Side-chain replacements in a nanobody modelled against a DUF5678 domain-containing protein

The target was a DUF5678 domain-containing protein from Planctomycetota, possibly a single domain of it.

Target sequence: MDELLTTKEIEDRFAPDWVLIGEPQTDDEQRLLRGRVLFHSPDRDEVYRKAKELHLDRVAVRFLGTWPDDMALVL

Starting nanobody (VHH), numbered sequentially like the target: QVQLVESGGGLVQPGGSLRLSCAASGSSVSLHNMGWYRQAPGEQRESVASMTIGGTTNYADSVKGRFTISRDNAKNTVALQMNSLKPEDTAVYYCHARRRRPGEVMFYWGQGTQVTVSS

Folding the sequences together gives this model.
Amino acid sequence: MDELLTTKEIEDRFAPDWVLIGEPQTDDEQRLLRGRVLFHSPDRDEVYRKAKELHLDRVAVRFLGTWPDDMALVL
Amino acid sequence: QVQLVESGGGLVQPGGSLRLSCAASGSSVSLHNMGWYRQAPGEQRESVASMTIGGTTNYADSVKGRFTISRDNAKNTVALQMNSLKPEDTAVYYCHARRRRPGEVMFYWGQGTQVTVSS
Repeated sequence: MDELLTTKEIEDRFAPDWVLIGEPQTDDEQRLLRGRVLFHSPDRDEVYRKAKELHLDRVAVRFLGTWPDDMALVL
Repeated sequence: QVQLVESGGGLVQPGGSLRLSCAASGSSVSLHNMGWYRQAPGEQRESVASMTIGGTTNYADSVKGRFTISRDNAKNTVALQMNSLKPEDTAVYYCHARRRRPGEVMFYWGQGTQVTVSS
């Protein structure tokens, strides 16, 4: 995956996996707007390990599944 | 955008001290879990010290009692005071920041500053 995708496009293509996102573009509050998916897995630890392995200046990790109780706290 | 710039590295004799500084721009250090990592040639990058948003600190066993992480919100900096330096502390030291949201974390790294401990 080497194109920049919006967060909606990433969700549509990779849910419910964890995704590692390079070249993240954010708004002024550091909220993710788009990026390039470098890696994805249903296993969070694989994604975090990949993030450390790549040694990139700036990356995002995002969960595309559902948060049971914690989703109510995001609002 | 968020940028991290390290300074304060250099050459020092064993037993000496150095103070590293990480200047952040584009966001406040108070919104991030902050840390220092180091990488020696041919080795993996390892965590040295970290501080949570709430101020809880953690240190690698190899540096406990010798290194201290601190944060200055007014200057928007994080520092690593390094005392009783040893040759095995020789590495490039990197400032690291994580900003967590539910289901998402942004990771940021500085360019690194070289610390060399040698006679």

All structures and outcomes below were computed, and no affinity measurement supports them.

(1) V105Y replaced a CDR3 valine whose backbone was hydrogen-bonded to that of target strand residue V61. The variant was far inferior to the parent sequence, here the starting nanobody, by the score. It could not be placed reliably on the target. Valine favors an extended backbone, and the larger tyrosine may have crowded the pairing.

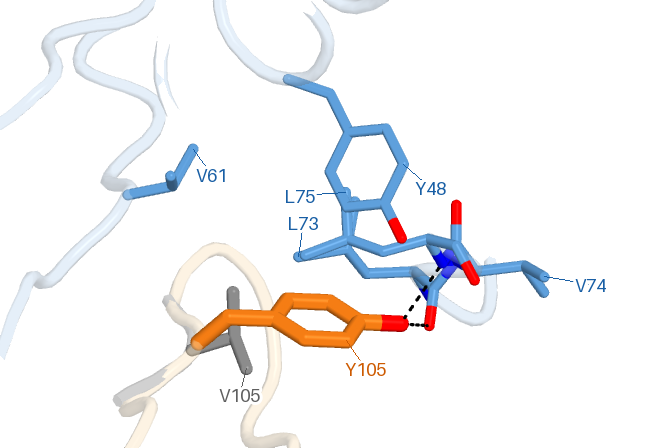
V105Y near target Y48, V61 and L73 to L75, with the old side chain gray, the new one orange and target residues blue. The close-ups each come from a single predicted structure, whose polar contacts are dashed; the text counts only contacts that most of the models share.

(2) S27T in CDR1 was combined with R100M, G103L and F107Y in CDR3. S27 had hydrogen-bonded to target Q30, R100 had grazed target Y48, and G103 had paired with the target F63 backbone. F107 had rested against target Y48, V59 and V61 while pairing with the V59 backbone. By the score, the combination was far inferior. No dependable complex emerged, and no single replacement could be blamed.

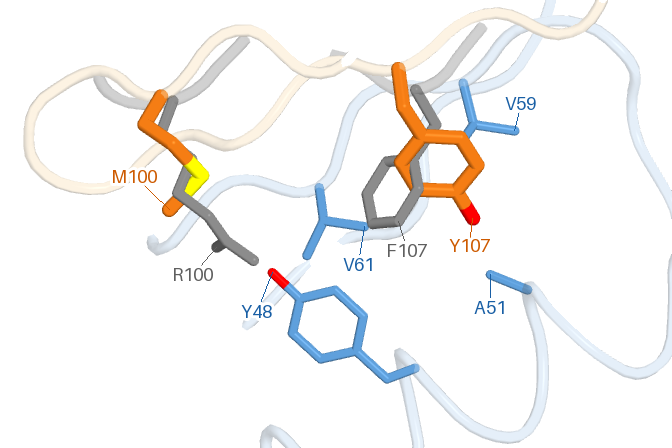
F107Y and R100M near target Y48, A51, V59 and V61.

(3) G103R added a long, cationic side chain where the nanobody backbone paired with target F63. This variant was superior by the score and became the parent sequence. R103 kept the pairing and added a hydrogen bond to the target G65 backbone, while nanobody E104 gained one to the target L32 backbone. These bonds plausibly secured this end of the paired strand.

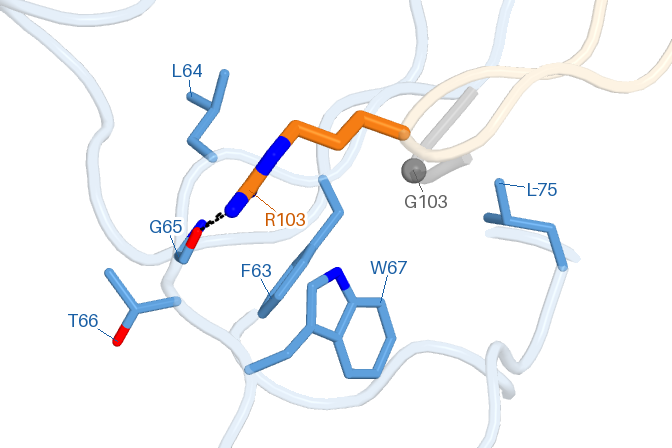
G103R beside target F63 to W67 and L75.

(4) H32L in CDR1 accompanied R99S, M106L and F107R in CDR3. H32 and R99 had hydrogen-bonded to target Q30, M106 had lain against target P24, T26 and A60, and F107 against target Y48, V59 and V61. The result was far inferior by the score. L106 preserved the methionine's contacts, but both hydrogen bonds disappeared and R107 kept only its backbone pairing with V59. Nanobody V2 and S27 also lost Q30, and nanobody R45 lost target H55. Erosion around Q30 and the lost aromatic packing could both have contributed.

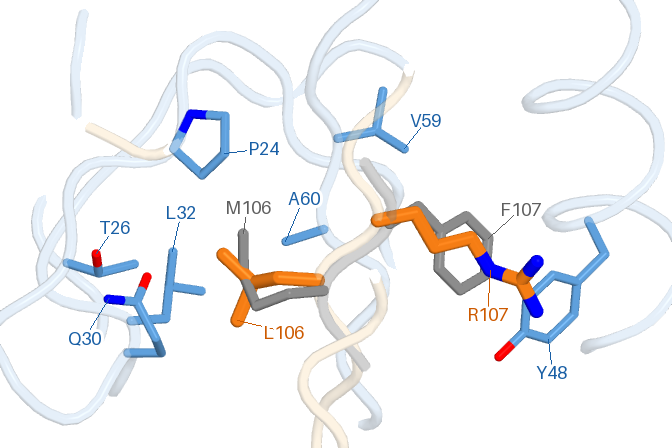
M106L and F107R near target P24, T26, Q30, L32, Y48, V59 and A60.

(5) E104D shortened a CDR3 glutamate that formed a salt bridge with target R62 and a hydrogen bond to the target L32 backbone. Although conservative, the replacement was far inferior by the score. D104 retained the salt bridge but lost the L32 bond, and nanobody R101 gained contact with target Q30. Charge alone therefore seemed insufficient: glutamate's extra methylene probably let it reach both partners.

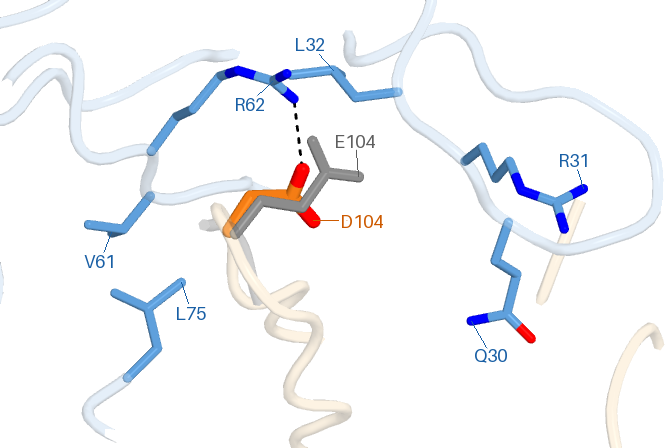
E104D near target Q30 to L32, V61, R62 and L75.

(6) S27R exchanged the small CDR1 hydroxyl group bonded to target Q30 for a long, basic side chain. The score placed this variant far below the parent sequence. Its position on the target was uncertain. Arginine may have been too large to reproduce the short-range bond, despite the acidic target residues nearby.

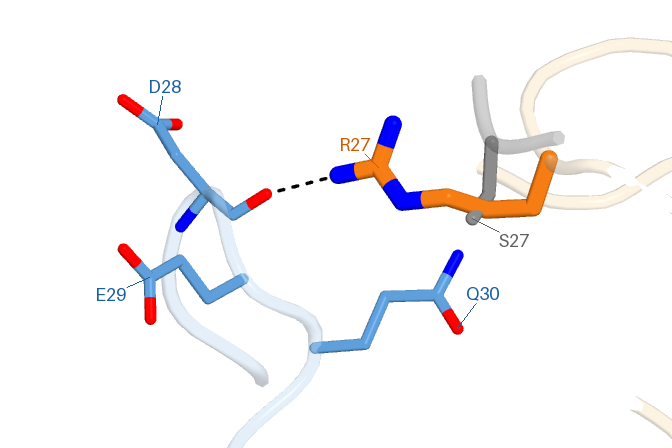
S27R beside target D28, E29 and Q30.

(7) R101Y replaced a CDR3 arginine that hydrogen-bonded to the target E29 backbone and lay against target R31, despite their like charges. The variant proved far inferior by the score, and no trustworthy binding geometry was obtained. Any relief from repulsion may have been outweighed by a poor fit of the long phenolic side chain against this loop.

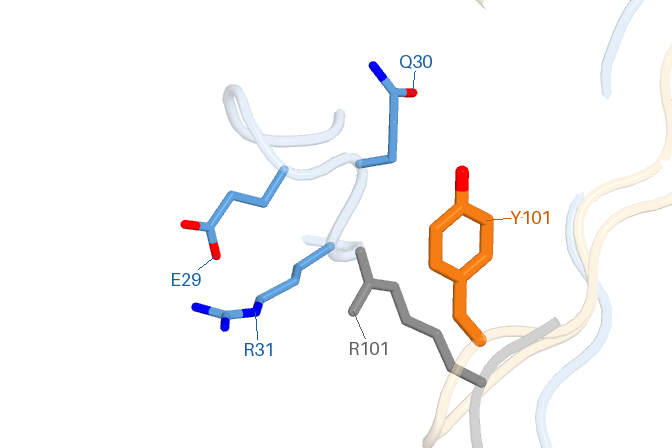
R101Y beside target E29, Q30 and R31.

(8) S27K put lysine in place of the CDR1 serine bonded to target Q30. It was inferior by the score. K27 touched Q30 but hydrogen-bonded to the target D28 backbone instead, and nanobody V2 lost its Q30 contact. Together with S27R, this suggested that long, basic side chains disturbed the arrangement around Q30.

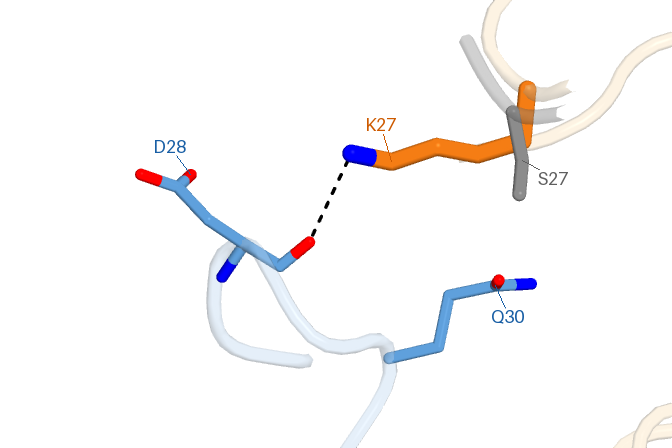
S27K beside target D28 and Q30.

(9) R100M, R101K, P102L and R103Y rewrote a continuous stretch of CDR3. R100 had only brushed target Y48, and P102 target W67 and L75; R101 had bonded to the target E29 backbone, and R103 to the target F63 and G65 backbones. By the score, this variant was far inferior. No well-defined complex was predicted. Removing proline and several charges may have reshaped the loop, but the effects were not separable.

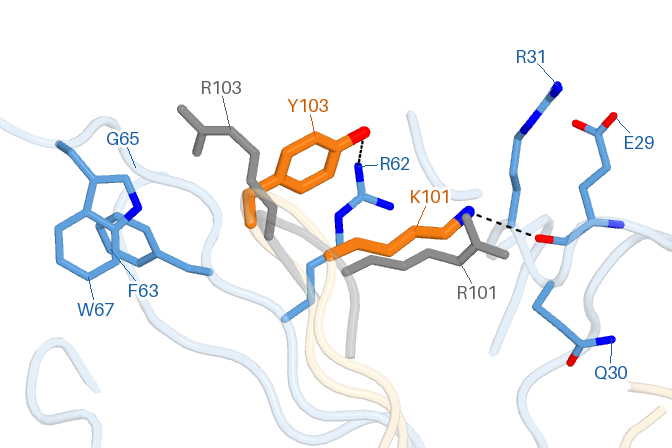
R103Y and R101K near target E29 to R31, R62, F63, G65 and W67.

(10) S27T was combined with P102D, R103S and E104G. S27 had bonded to target Q30, P102 had skimmed target W67 and L75, R103 had bonded to target F63 and G65, and E104 had linked target L32 and R62. The set was far inferior by the score. T27 kept the Q30 bond, S103 kept the F63 pairing, and D102 touched target R31 and bonded through its backbone to R62. However, the G65 bond vanished and G104 made only marginal contact. Losing the glutamate was a plausible cause, given E104D, although it was not isolated here.

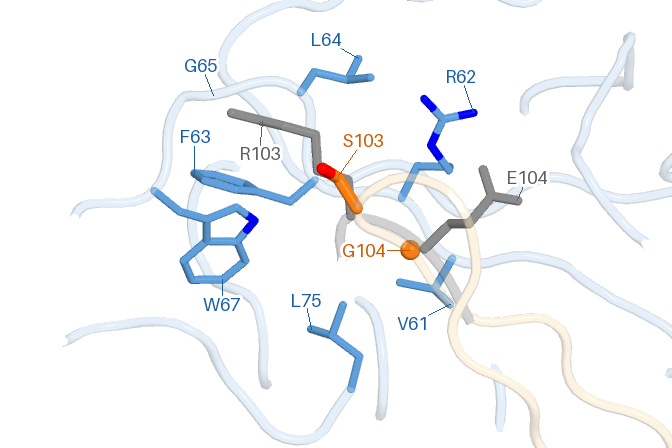
R103S and E104G near target V61 to G65, W67 and L75.

(11) R103Y, E104V, V105L and F107E altered the CDR3 segment running along the target strand. The original residues had supplied backbone bonds to target F63, V61 and V59, the salt bridge to R62 and packing against Y48. This variant also fell far below the parent sequence by the score. Its docking was unresolved, perhaps because the salt bridge and aromatic packing were removed together.

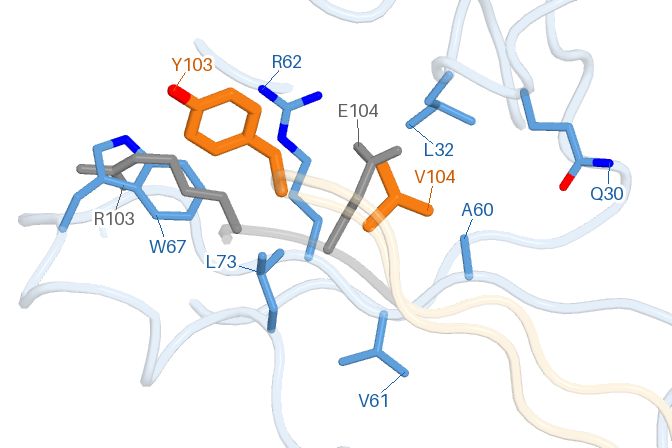
R103Y and E104V near target Q30, L32, A60 to R62, W67 and L73.

(12) R103H shortened the CDR3 side chain at the position bonded to the target F63 and G65 backbones. The score rated it inferior. H103 kept the F63 pairing and lay against target W67, but lacked the G65 bond. In this parent sequence, the new ring contact apparently did not make up for arginine's reach.

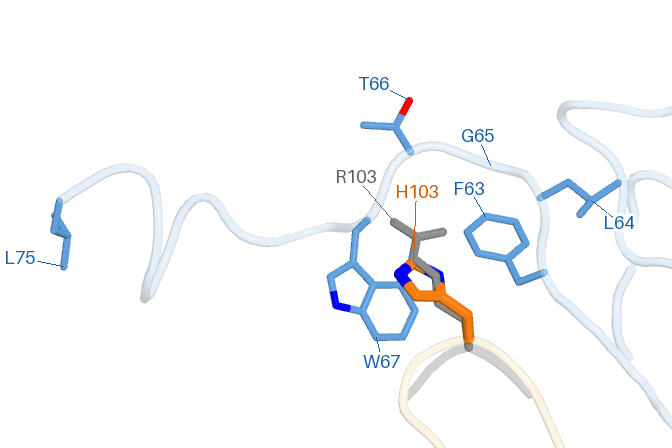
R103H beside target F63 to W67 and L75.

(13) F107H introduced a smaller, polar ring where phenylalanine had contacted Y48 of the target helix and V59 and V61 of the strand. The variant was superior by the score and was carried forward. H107 lost the V61 contact but kept the Y48 and V59 packing and the backbone pairing, and added a hydrogen bond to Y48. That bond probably favored histidine beside the tyrosine hydroxyl. Elsewhere, nanobody R100 gained contact with target L75 and R101 with target Q30, while R103 lost its F63 and G65 bonds and lay near the like-charged target R62.

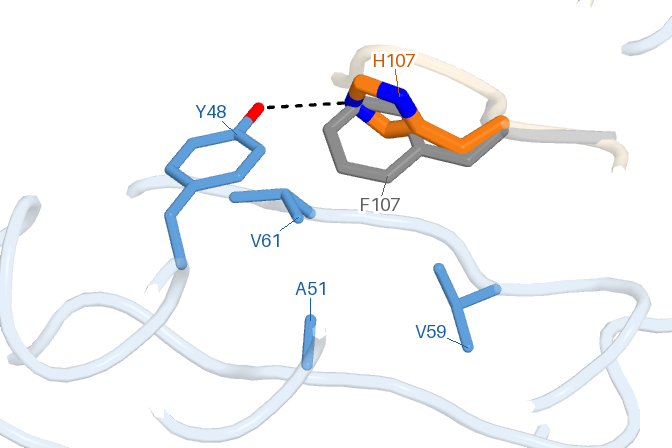
F107H near target Y48, A51, V59 and V61.

(14) S27R, R99N, R103G and Y108L were introduced together. S27, R99 and Y108 had each hydrogen-bonded to target Q30; Y108 had also touched target R58, and R103 had rested against target R62. By the score, the outcome was far inferior. The model did not settle on a credible complex. Changing three partners of Q30 was a likely cause, and S27R alone had already been very costly in an earlier parent sequence.

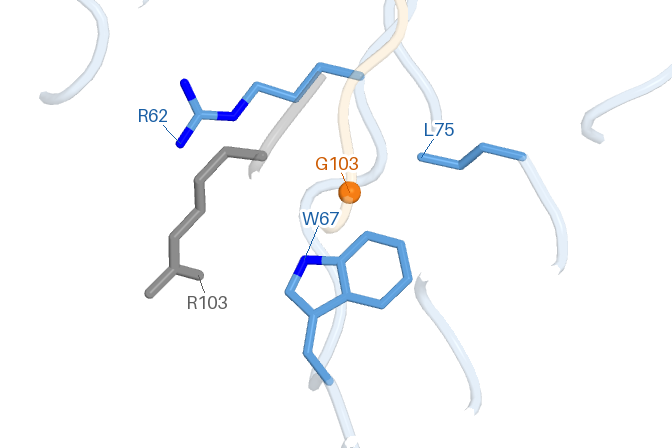
R103G near target R62, W67 and L75.

(15) I53T in CDR2 joined R100E, R101H and R103G in CDR3. I53 had made no persistent target contact, R100 had touched target L75, R101 had bonded to the target E29 backbone near R31, and R103 had adjoined target R62. The combination was superior by the score and became the parent sequence. Neither T53 nor E100 engaged the target steadily. H101 kept the E29 bond and lay against R31, while G103 restored the F63 pairing. Nanobody R99 gained a bond to the E29 backbone, and M106 and Y108 gained packing against target Q30, although nanobody H32 lost its Q30 bond. Reduced repulsion from R31 and R62 may have helped, but no replacement could be credited individually.

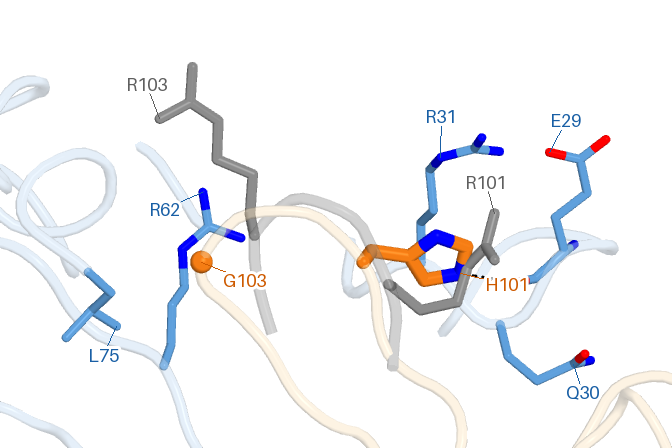
R101H and R103G near target E29 to R31, R62 and L75.

(16) H107V removed the CDR3 ring that hydrogen-bonded to target Y48 and lay against Y48 and V59. This replacement was inferior by the score. V107 retained its packing and backbone pairing with V59 but lost Y48 entirely, and nanobody M106 traded contact with target Q30 for L32. Valine presumably suited the strand but was too short and nonpolar to engage the helix.

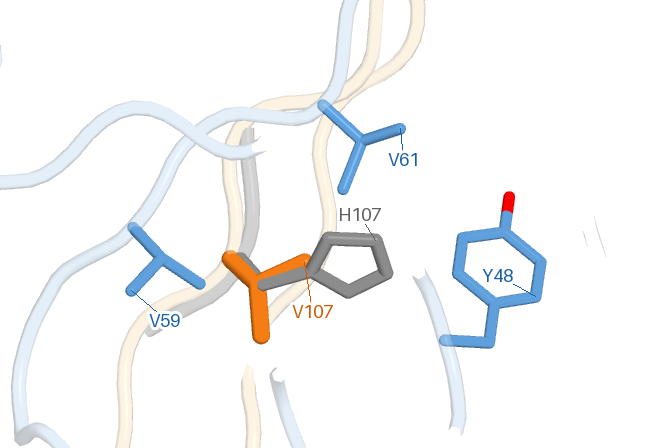
H107V near target Y48, V59 and V61.

(17) E104M substituted an uncharged chain of similar length for the CDR3 glutamate linking target R62 and the L32 backbone. The variant was far inferior by the score and had no reliable placement. Read alongside E104D, this suggested that the position needed both the carboxylate and its reach.

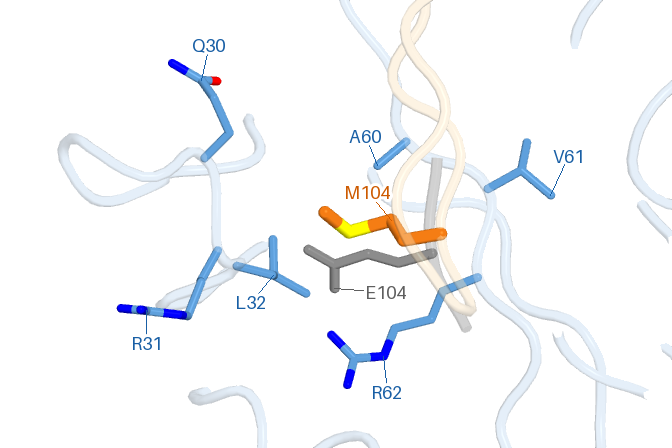
E104M near target Q30 to L32 and A60 to R62.

Variant 15 was the best overall and was far superior to the starting nanobody by the score, with a confidently predicted interface. It carried I53T, R100E, R101H and F107H, position 103 having returned to glycine.

Final sequence: QVQLVESGGGLVQPGGSLRLSCAASGSSVSLHNMGWYRQAPGEQRESVASMTTGGTTNYADSVKGRFTISRDNAKNTVALQMNSLKPEDTAVYYCHARREHPGEVMHYWGQGTQVTVSS

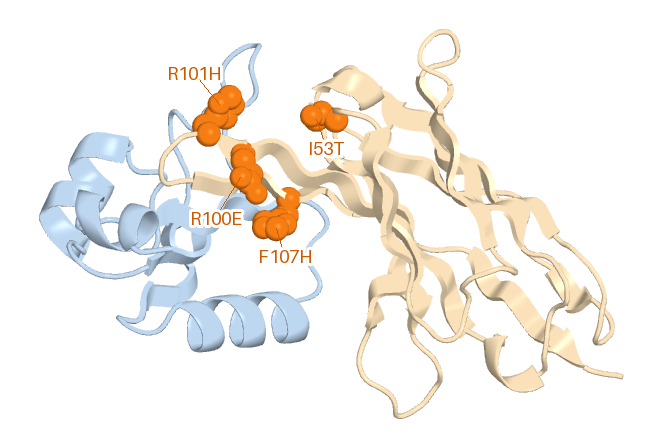
The final complex, with the target pale blue, the nanobody pale orange and side chains differing from the start as orange spheres.

The predictions favored an extended CDR3 whose positions 103, 105, 107 and 109, the last in the adjoining framework, paired with the backbone of target F63, V61, V59 and D57. Along it, they favored glutamate at 104 to span target R62 and L32, valine over tyrosine at 105, and histidine at 107 to pack against and hydrogen-bond to target Y48. Nonpolar M106 covered target P24, T26 and A60. Target Q30 formed a second focus, held by hydrogen bonds from nanobody S27 and R99 and by packing from V2, M106 and Y108.

Position 103 depended on context: arginine helped while it reached target G65, whereas the best design used glycine there and histidine at 101, leaving less positive charge near target R62 and R31. The predictions argued against long, basic residues at 27, tyrosine at 101 or 105, a shortened or uncharged residue at 104, and loss of the ring at 107.